The target is a phasin domain-containing protein from Betaproteobacteria.

Target sequence: MSGWIGNSQAPEAVAEEATLSRFLEVGLQPVEARVAALERHGTDWLHTLIEEICEVEPPDAPNPAELAAWWGDLRANYTQWNQHLMQATLTLHEERQAEPISRFIGECPWRPLVDVARDVRAEVADAR

Starting nanobody, numbered sequentially along the chain: QVQLVESGGGLVQAGGSLRLSCAASGFTLSIQNVWWYRQAPGKEREWVAAIDPYLGRTWYADSVKGRFTISRDNAKNTVYLQMNSLKPEDTAVYYCNVLRLSSSSSERSYWGQGTQVTVSA

Predicted structure:
Amino acid sequence: MSGWIGNSQAPEAVAEEATLSRFLEVGLQPVEARVAALERHGTDWLHTLIEEICEVEPPDAPNPAELAAWWGDLRANYTQWNQHLMQATLTLHEERQAEPISRFIGECPWRPLVDVARDVRAEVADAR
Amino acid sequence: QVQLVESGGGLVQAGGSLRLSCAASGFTLSIQNVWWYRQAPGKEREWVAAIDPYLGRTWYADSVKGRFTISRDNAKNTVYLQMNSLKPEDTAVYYCNVLRLSSSSSERSYWGQGTQVTVSA
């Protein structure tokens, strides 16, 4: 089955995707909803959500409003890096230029995006 | 079980329109970039359109810009490709592709089986 048919999902892939989805979806909500989530779950909860996917430390001893703002900034950072991934991928497809995606891999702090970038670069190199 | 299923292809006269669907099952498209590709017989697969899930940004190959529109309906877990002003050179099998956010490379890239679009002169 050479990649045209889906396979059974590994349990860790399902958990990782759900964690990232929660970070992104709640992070899109108004700041009041983010504050409510942090008050309900505790401030360590957000750090736990992101520590395996991004090399970043939360603000030192923040109140919930400060952490909610930082969460929004962090989500915006993720979405901008996703746009960089899309542009680097297009440059690779359209112009056969790997420098932008290689630079992306070296600079992006988001492991899920870097993993995708590495696969994209390898796939096009093999198809050459 | 993870699947992508394209549908909506068919035979249409030049100048006509079709809407393709890419429906996902076994995972959600709400945080995934989605890409449309096409492949005509005897030709290399080529990129057509892409959409991000976060900023609503869309990208199009020059050959389809202004004629094709990609969109997303998260409630239906589906991405669409609206194709207007179709030309015979748009004839191809159309595929959607998702690169899932997974730590395992064997579980990252998913393709549908494709849907045939045939545009007659």
């Amino acid at each position: 089955m050479s990649g045209w048919i889906g396979n059974s999902q590994a349990p860790e892939a399902v958990a990782e995707e759900a964690t990232l989805s929660r970070f992104l979806e709640v992070g899109l909500q108004p700041v009041e909803a983010r504050v409510a989530a942090l008050e309900r779950h505790g401030t360590d909860w957000l750090h736990t959500l992101i520590e395996e996917i991004c090399e970043v430390e939360p603000p030192d001893a923040p109140n919930p409003a400060e952490l909610a703002a930082w969460w929004g900034d962090l989500r915006a950072n993720y979405t901008q890096w996703n746009q960089h991934l899309m542009q680097a991928t297009l440059t690779l497809h359209e112009e056969r230029q790997a420098e932008p995606i290689s630079r992306f891999i070296g600079e992006c702090p988001w492991r899920p995006l870097v993993d995708v970038a590495r696969d994209v670069r390898a796939e096009v190199a093999d198809a050459r | 079980q993870v699947q992508l299923v394209e549908s909506g292809g068919g035979l249409v006269q030049a100048g006509g329109s079709l809407r393709l669907s890419c429906a996902a099952s076994g995972f959600t498209l709400s945080i995934q970039n989605v890409w449309w590709y096409r492949q005509a017989p005897g030709k290399e697969r080529e990129w057509v359109a892409a959409i991000d899930p976060y900023l609503g940004r869309t990208w199009y190959a020059d050959s389809v810009k202004g004629r094709f529109t990609i969109s997303r309906d998260n409630a239906k877990n589906t991405v669409y490709l609206q194709m207007n002003s179709l030309k015979p050179e748009d004839t191809a099998v159309y595929y959607c592709n998702v690169l899932r956010l997974s730590s395992s490379s064997s579980e990252r890239s998913y393709w549908g089986q494709g849907t045939q679009v045939t545009v007659s002169a």

All structures and binding effects described here come from prediction, not measurement.

## Candidate 1: P53→R

The CDR2 swap P53→R was predicted to bind the target far less strongly than the starting design, which remained the running best. The proline had only grazed the target's N82, and the arginine variant could not be placed on the target with confidence. Perhaps the loop needed proline's rigidity or lacked room for a long, charged side chain.

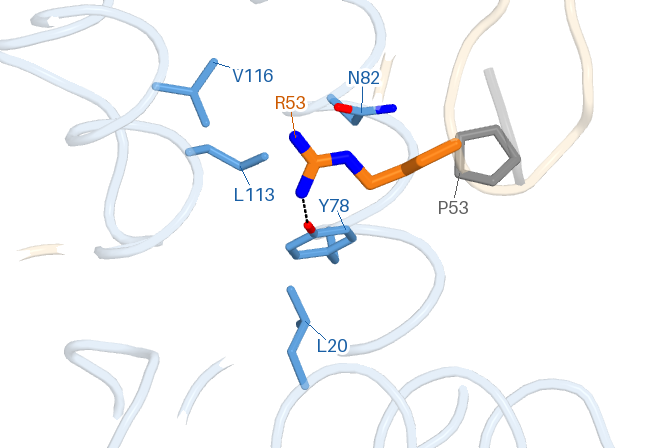
P53→R near the target's Y78 and N82, with the old side chain gray, the new one orange and target residues blue. Only one of the repeated predictions is pictured each time, with dashes for its possible hydrogen bonds; a bond that most other predictions lack is treated as absent in the text.

## Candidate 2: Y54→W and S102→R

With Y54→W in CDR2 and S102→R in CDR3, modelled binding was weaker than for the running best. Tryptophan kept the tyrosine's packing against the target's L24, Y78, T79 and N82 and added L28, while R102 only brushed the target's E16. However, the binder's S103 lost its backbone hydrogen bond to E16, and its R108 lost packing on the target's D115 and V116. Neither swap could be blamed individually.

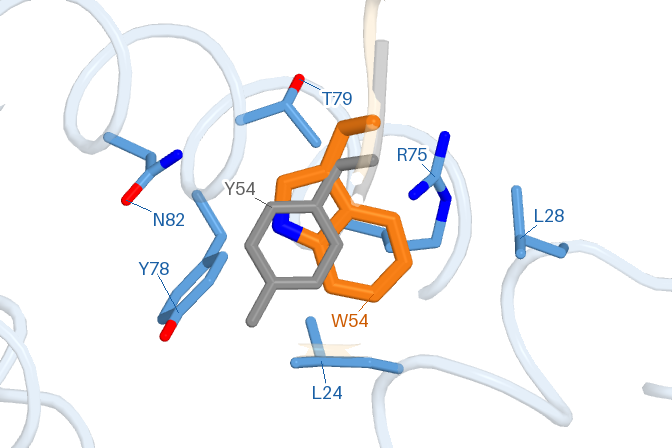
Y54→W beside the target's L24, L28, Y78, T79 and N82.

## Candidate 3: W59→E

As a variant of the running best, W59→E in CDR2 was a much weaker predicted binder. Tryptophan had covered the target's M86 and L90. Glutamate kept L90 and hydrogen-bonded to the target's Q87, while the binder's A50 and D52 picked up M86. These contacts were probably poor substitutes for a broad ring on a hydrophobic patch.

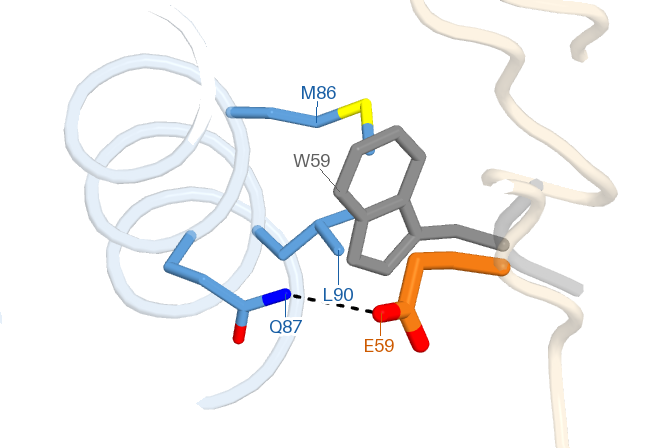
W59→E beside the target's M86, Q87 and L90.

## Candidate 4: S106→T and R108→Q

In the modelling, the CDR3 swaps S106→T and R108→Q severely compromised binding. S106 had made no steady contact, whereas R108 had lain against the target's D115, V116 and D119, forming salt bridges with both aspartates. The variant had no reliable placement. Losing the positive charge was a plausible cause, though the swaps were not separated.

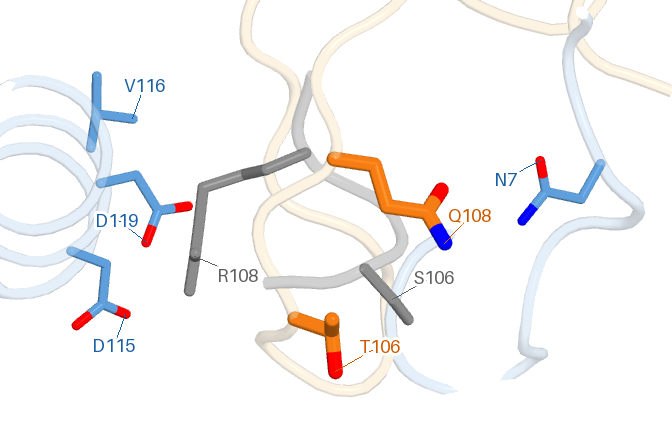
S106→T and R108→Q, laid onto the earlier design's pose, with the target's D115, V116 and D119.

## Candidate 5: Y54→R

The Y54→R variant was expected to bind less strongly than the running best. Arginine traded all of the tyrosine's packing for a contact with the target's L28, and the binder's L55, W59 and R108 each lost a contact too. A positive charge may also have been unwelcome near the target's R75.

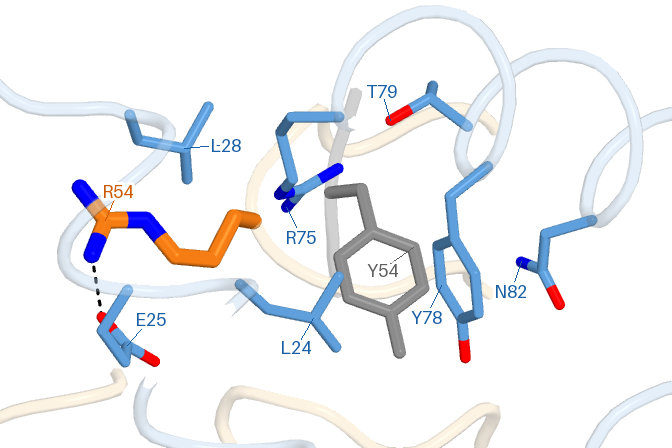
Y54→R among the target's L24, L28, R75 and Y78.

## Candidate 6: L101→Y and R108→W

The CDR3 variant with L101→Y and R108→W came out weaker than the running best in predicted binding. Y101 kept the leucine's contact with the target's P112 but lost L20. W108, unable to form salt bridges, merely skimmed the target's D119. Either loss could have contributed.

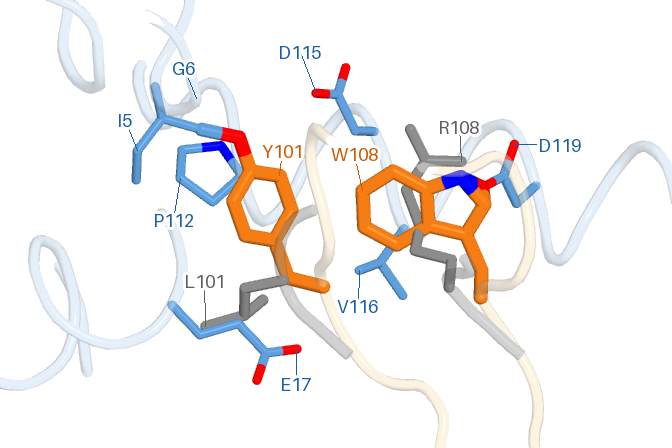
L101→Y and R108→W with the target's P112, D115, V116 and D119.

## Candidate 7: L99→Y

L99→Y in CDR3 made a stronger predicted binder and became the running best. Leucine had reached only the target's V116. Tyrosine extended along that helix to D119, V120 and E123, hydrogen-bonding to the last, and the binder's W111 also bonded to E123. The larger side chain apparently covered surface that leucine had left unused.

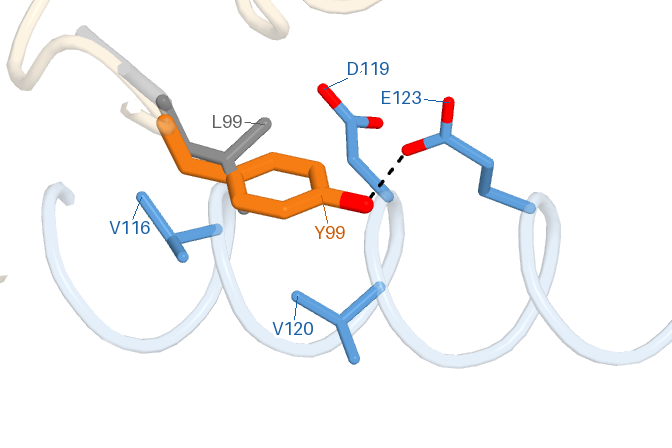
L99→Y against the target's V116, D119, V120 and E123.

## Candidate 8: Q32→N and S109→N

In the predictions, Q32→N in CDR1 with S109→N in CDR3 boosted binding, and both were carried forward. Position 32 had no steady contact just before or after the swap, and N109 kept the serine's hydrogen bond to the target's E123. The binder's Y54 gained packing on the target's R75, but other contacts disappeared, including two with the target's Q83. The contacts did not explain the improvement.

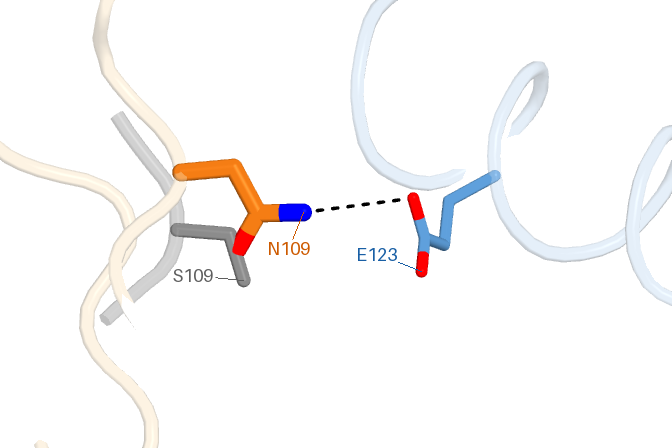
S109→N beside the target's E123.

## Candidate 9: R100→E

The CDR3 variant R100→E was computed to bind far less strongly than the running best. Arginine had formed a salt bridge with the target's E17, and glutamate put a negative charge beside that same acid. Attraction presumably became repulsion. The binder's W35 also lost its packing on the target's L90 and H93.

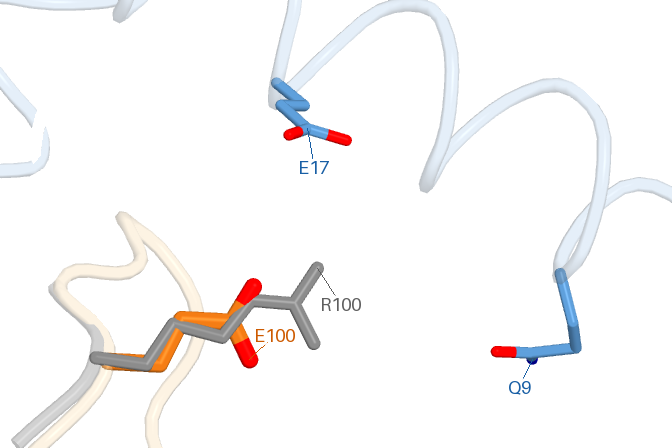
R100→E near the target's Q9 and E17.

## Candidate 10: Y99→D

Set against the running best, Y99→D had weaker modelled binding. Aspartate still touched the target's V116 but gave up the ring's packing on D119 and V120. It also sat close to the target's acidic D119 and E123, so repulsion likely compounded the loss of coverage.

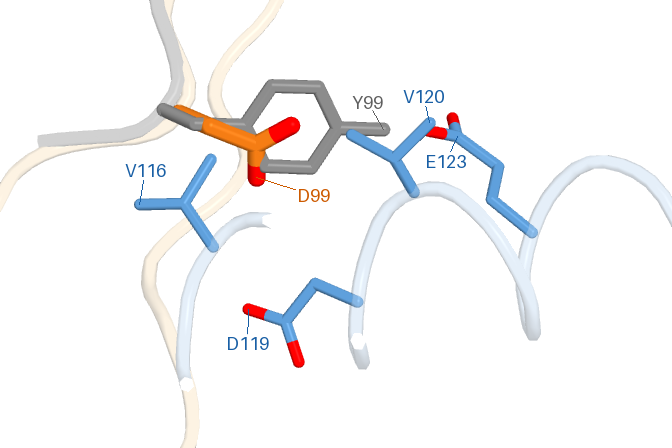
Y99→D facing the target's V116, D119, V120 and E123.

## Candidate 11: Y99→F

Y99→F was predicted to be about as effective a binder as the running best, which kept its tyrosine. Phenylalanine covered the target's V116, D119 and V120, as tyrosine had, and touched E123. Because it has no hydroxyl, the tie suggested that the ring supplied most of the benefit at this position.

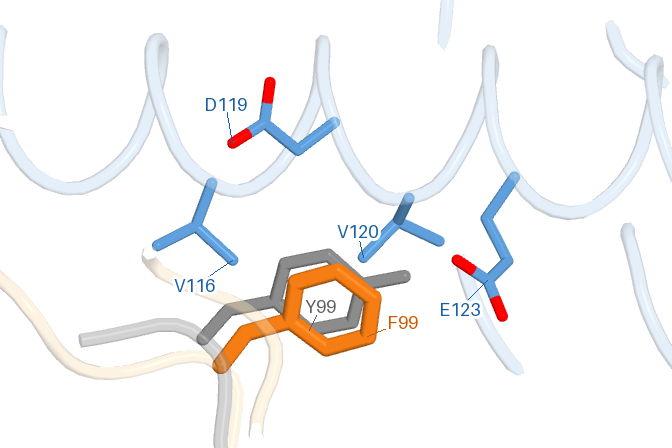
Y99→F alongside the target's V116, D119, V120 and E123.

## Candidate 12: I31→L and R100→A

Together, I31→L in CDR1 and R100→A in CDR3 sharply reduced computed binding. Leucine kept the isoleucine's contacts with the target's S21 and L24 but lost L20 and E25, while alanine gave up the salt bridge to the target's E17. The result fitted a need for arginine at position 100, although poorer packing at 31 may have shared the blame.

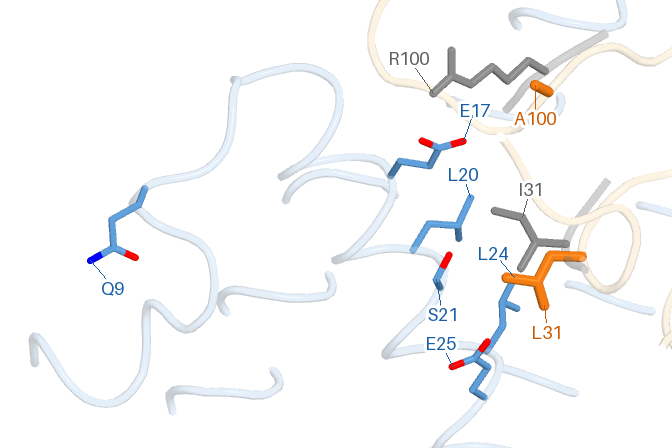
I31→L and R100→A with the target's E17, L20, S21, L24 and E25.

## Candidate 13: Y54→D

The Y54→D variant was predicted to bind more strongly than the running best and replaced it. Aspartate gave up the ring's contacts with the target's L24 and Y78 but kept T79, formed a salt bridge with R75 and hydrogen-bonded to N82. The binder's R57 also gained a hydrogen bond to the backbone of T79. Alongside the tryptophan and arginine candidates, this suggested that complementary charge mattered more here than bulk.

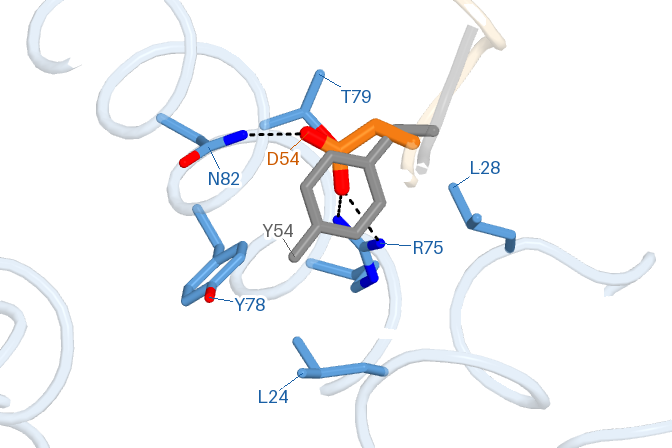
Y54→D near the target's R75, T79 and N82.

## Candidate 14: L101→D and S105→L

Compared with the running best, the CDR3 pair L101→D and S105→L gave much weaker predicted binding. D101 exchanged packing on the target's P112 for a hydrogen bond to its Y78, and position 105 made no steady contact either way. The binder's I31, W47 and R57 also lost contacts. A charge in largely nonpolar surroundings may have been costly, but it was not tested alone.

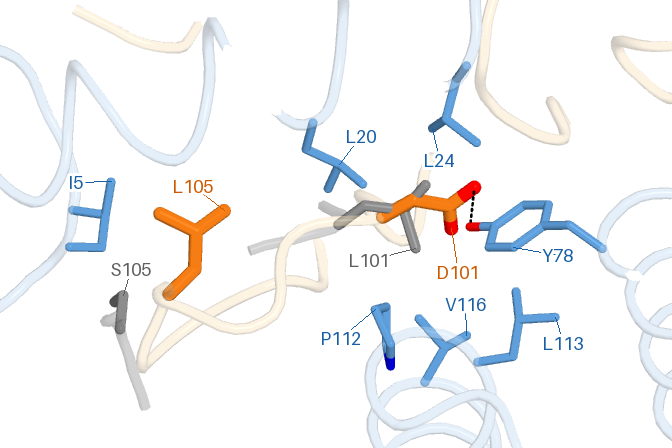
L101→D and S105→L with the target's L20, Y78, P112 and L113.

## Candidate 15: E107→I

E107→I in CDR3 was a roughly equal binder in the modelling and was not kept. Neither side chain made steady contact with the target, which probably explained why so large a change in chemistry mattered so little.

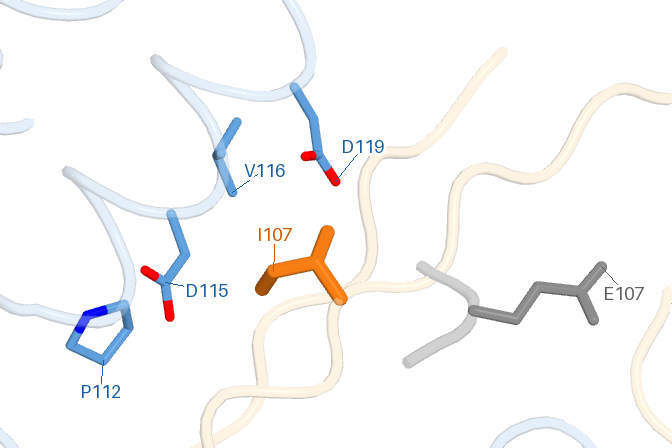
E107→I, with the old binder laid onto the new pose, near the target's D115 and D119.

## Candidate 16: L101→P and R108→F

According to the predictions, L101→P with R108→F greatly compromised binding. Proline kept contact with the target's P112 and added V116. Phenylalanine rested on the target's D115 and D119, but the salt bridge to D119 was gone. Hydrogen bonds elsewhere were both gained and lost. The missing charge, a stiffened CDR3, or both could have been responsible.

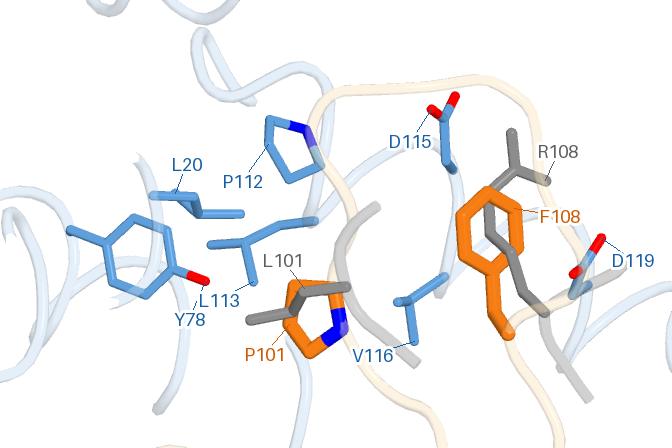
L101→P and R108→F beside the target's P112, D115, V116 and D119.

## Candidate 17: R57→N

The CDR2 variant R57→N was expected to bind about as strongly as the running best, so arginine stayed. It had hydrogen-bonded to the target's Q83 and the backbone of T79, whereas the shorter asparagine hardly reached Q83. The binder's D54 also lost its bond to the target's N82. These hydrogen bonds apparently added little overall.

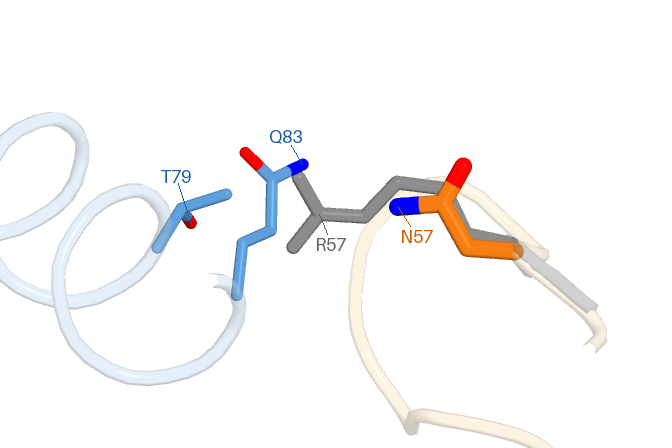
R57→N near the target's T79 and Q83.

## Candidate 18: R108→Y

Relative to the running best, R108→Y had weaker computed binding. Tyrosine made no steady contact, forfeiting the packing on the target's D115 and the salt bridge to D119. The binder's acidic E107 now lay close to D119 as well. This single swap supported the inference from the paired ones that position 108 benefited from its positive charge.

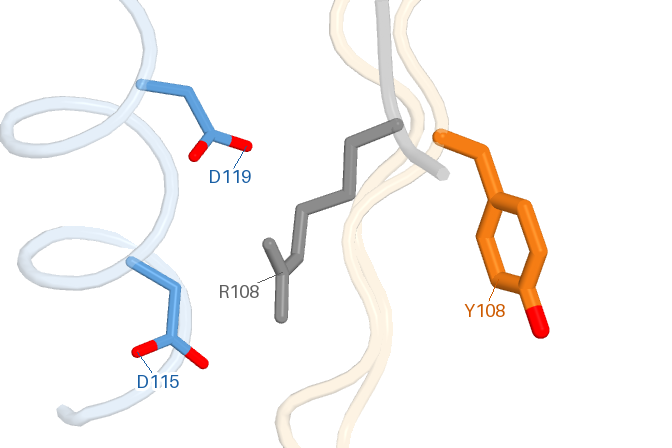
R108→Y near the target's D115 and D119.

## What the target wants from a binder

The best design overall was candidate 13, carrying Q32→N, Y54→D, L99→Y and S109→N. It had a confidently modelled interface and was predicted to bind far more strongly than the starting nanobody.

Its sequence: QVQLVESGGGLVQAGGSLRLSCAASGFTLSINNVWWYRQAPGKEREWVAAIDPDLGRTWYADSVKGRFTISRDNAKNTVYLQMNSLKPEDTAVYYCNVYRLSSSSSERNYWGQGTQVTVSA

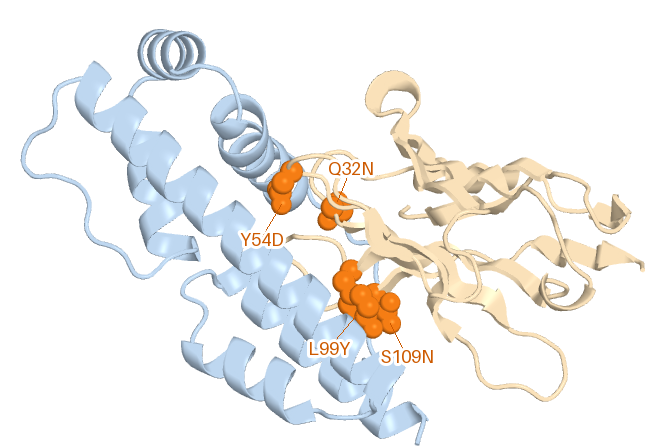
The whole final complex, with the target pale blue, the binder pale orange and side chains that differ from the start as orange spheres.

The predictions favored complementary charges: arginine at binder position 100 for the target's E17, arginine at 108 for its D119, and aspartate at 54 for its R75. They also favored aromatic coverage, with tyrosine or phenylalanine at 99 over the target's V116 and V120, and tryptophan at 59 over its M86 and L90.

The binder's W35, Y37 and W47 covered the target's helix from M86 to E94 but were never swapped. Its I31 and L101 supplied further nonpolar packing, though they were changed only alongside other residues. Positions 57 and 107 tolerated the swaps tried.

The predictions argued against acids at binder positions 59, 99 and 100, arginine at 53 or 54, and trading R108 for a neutral side chain.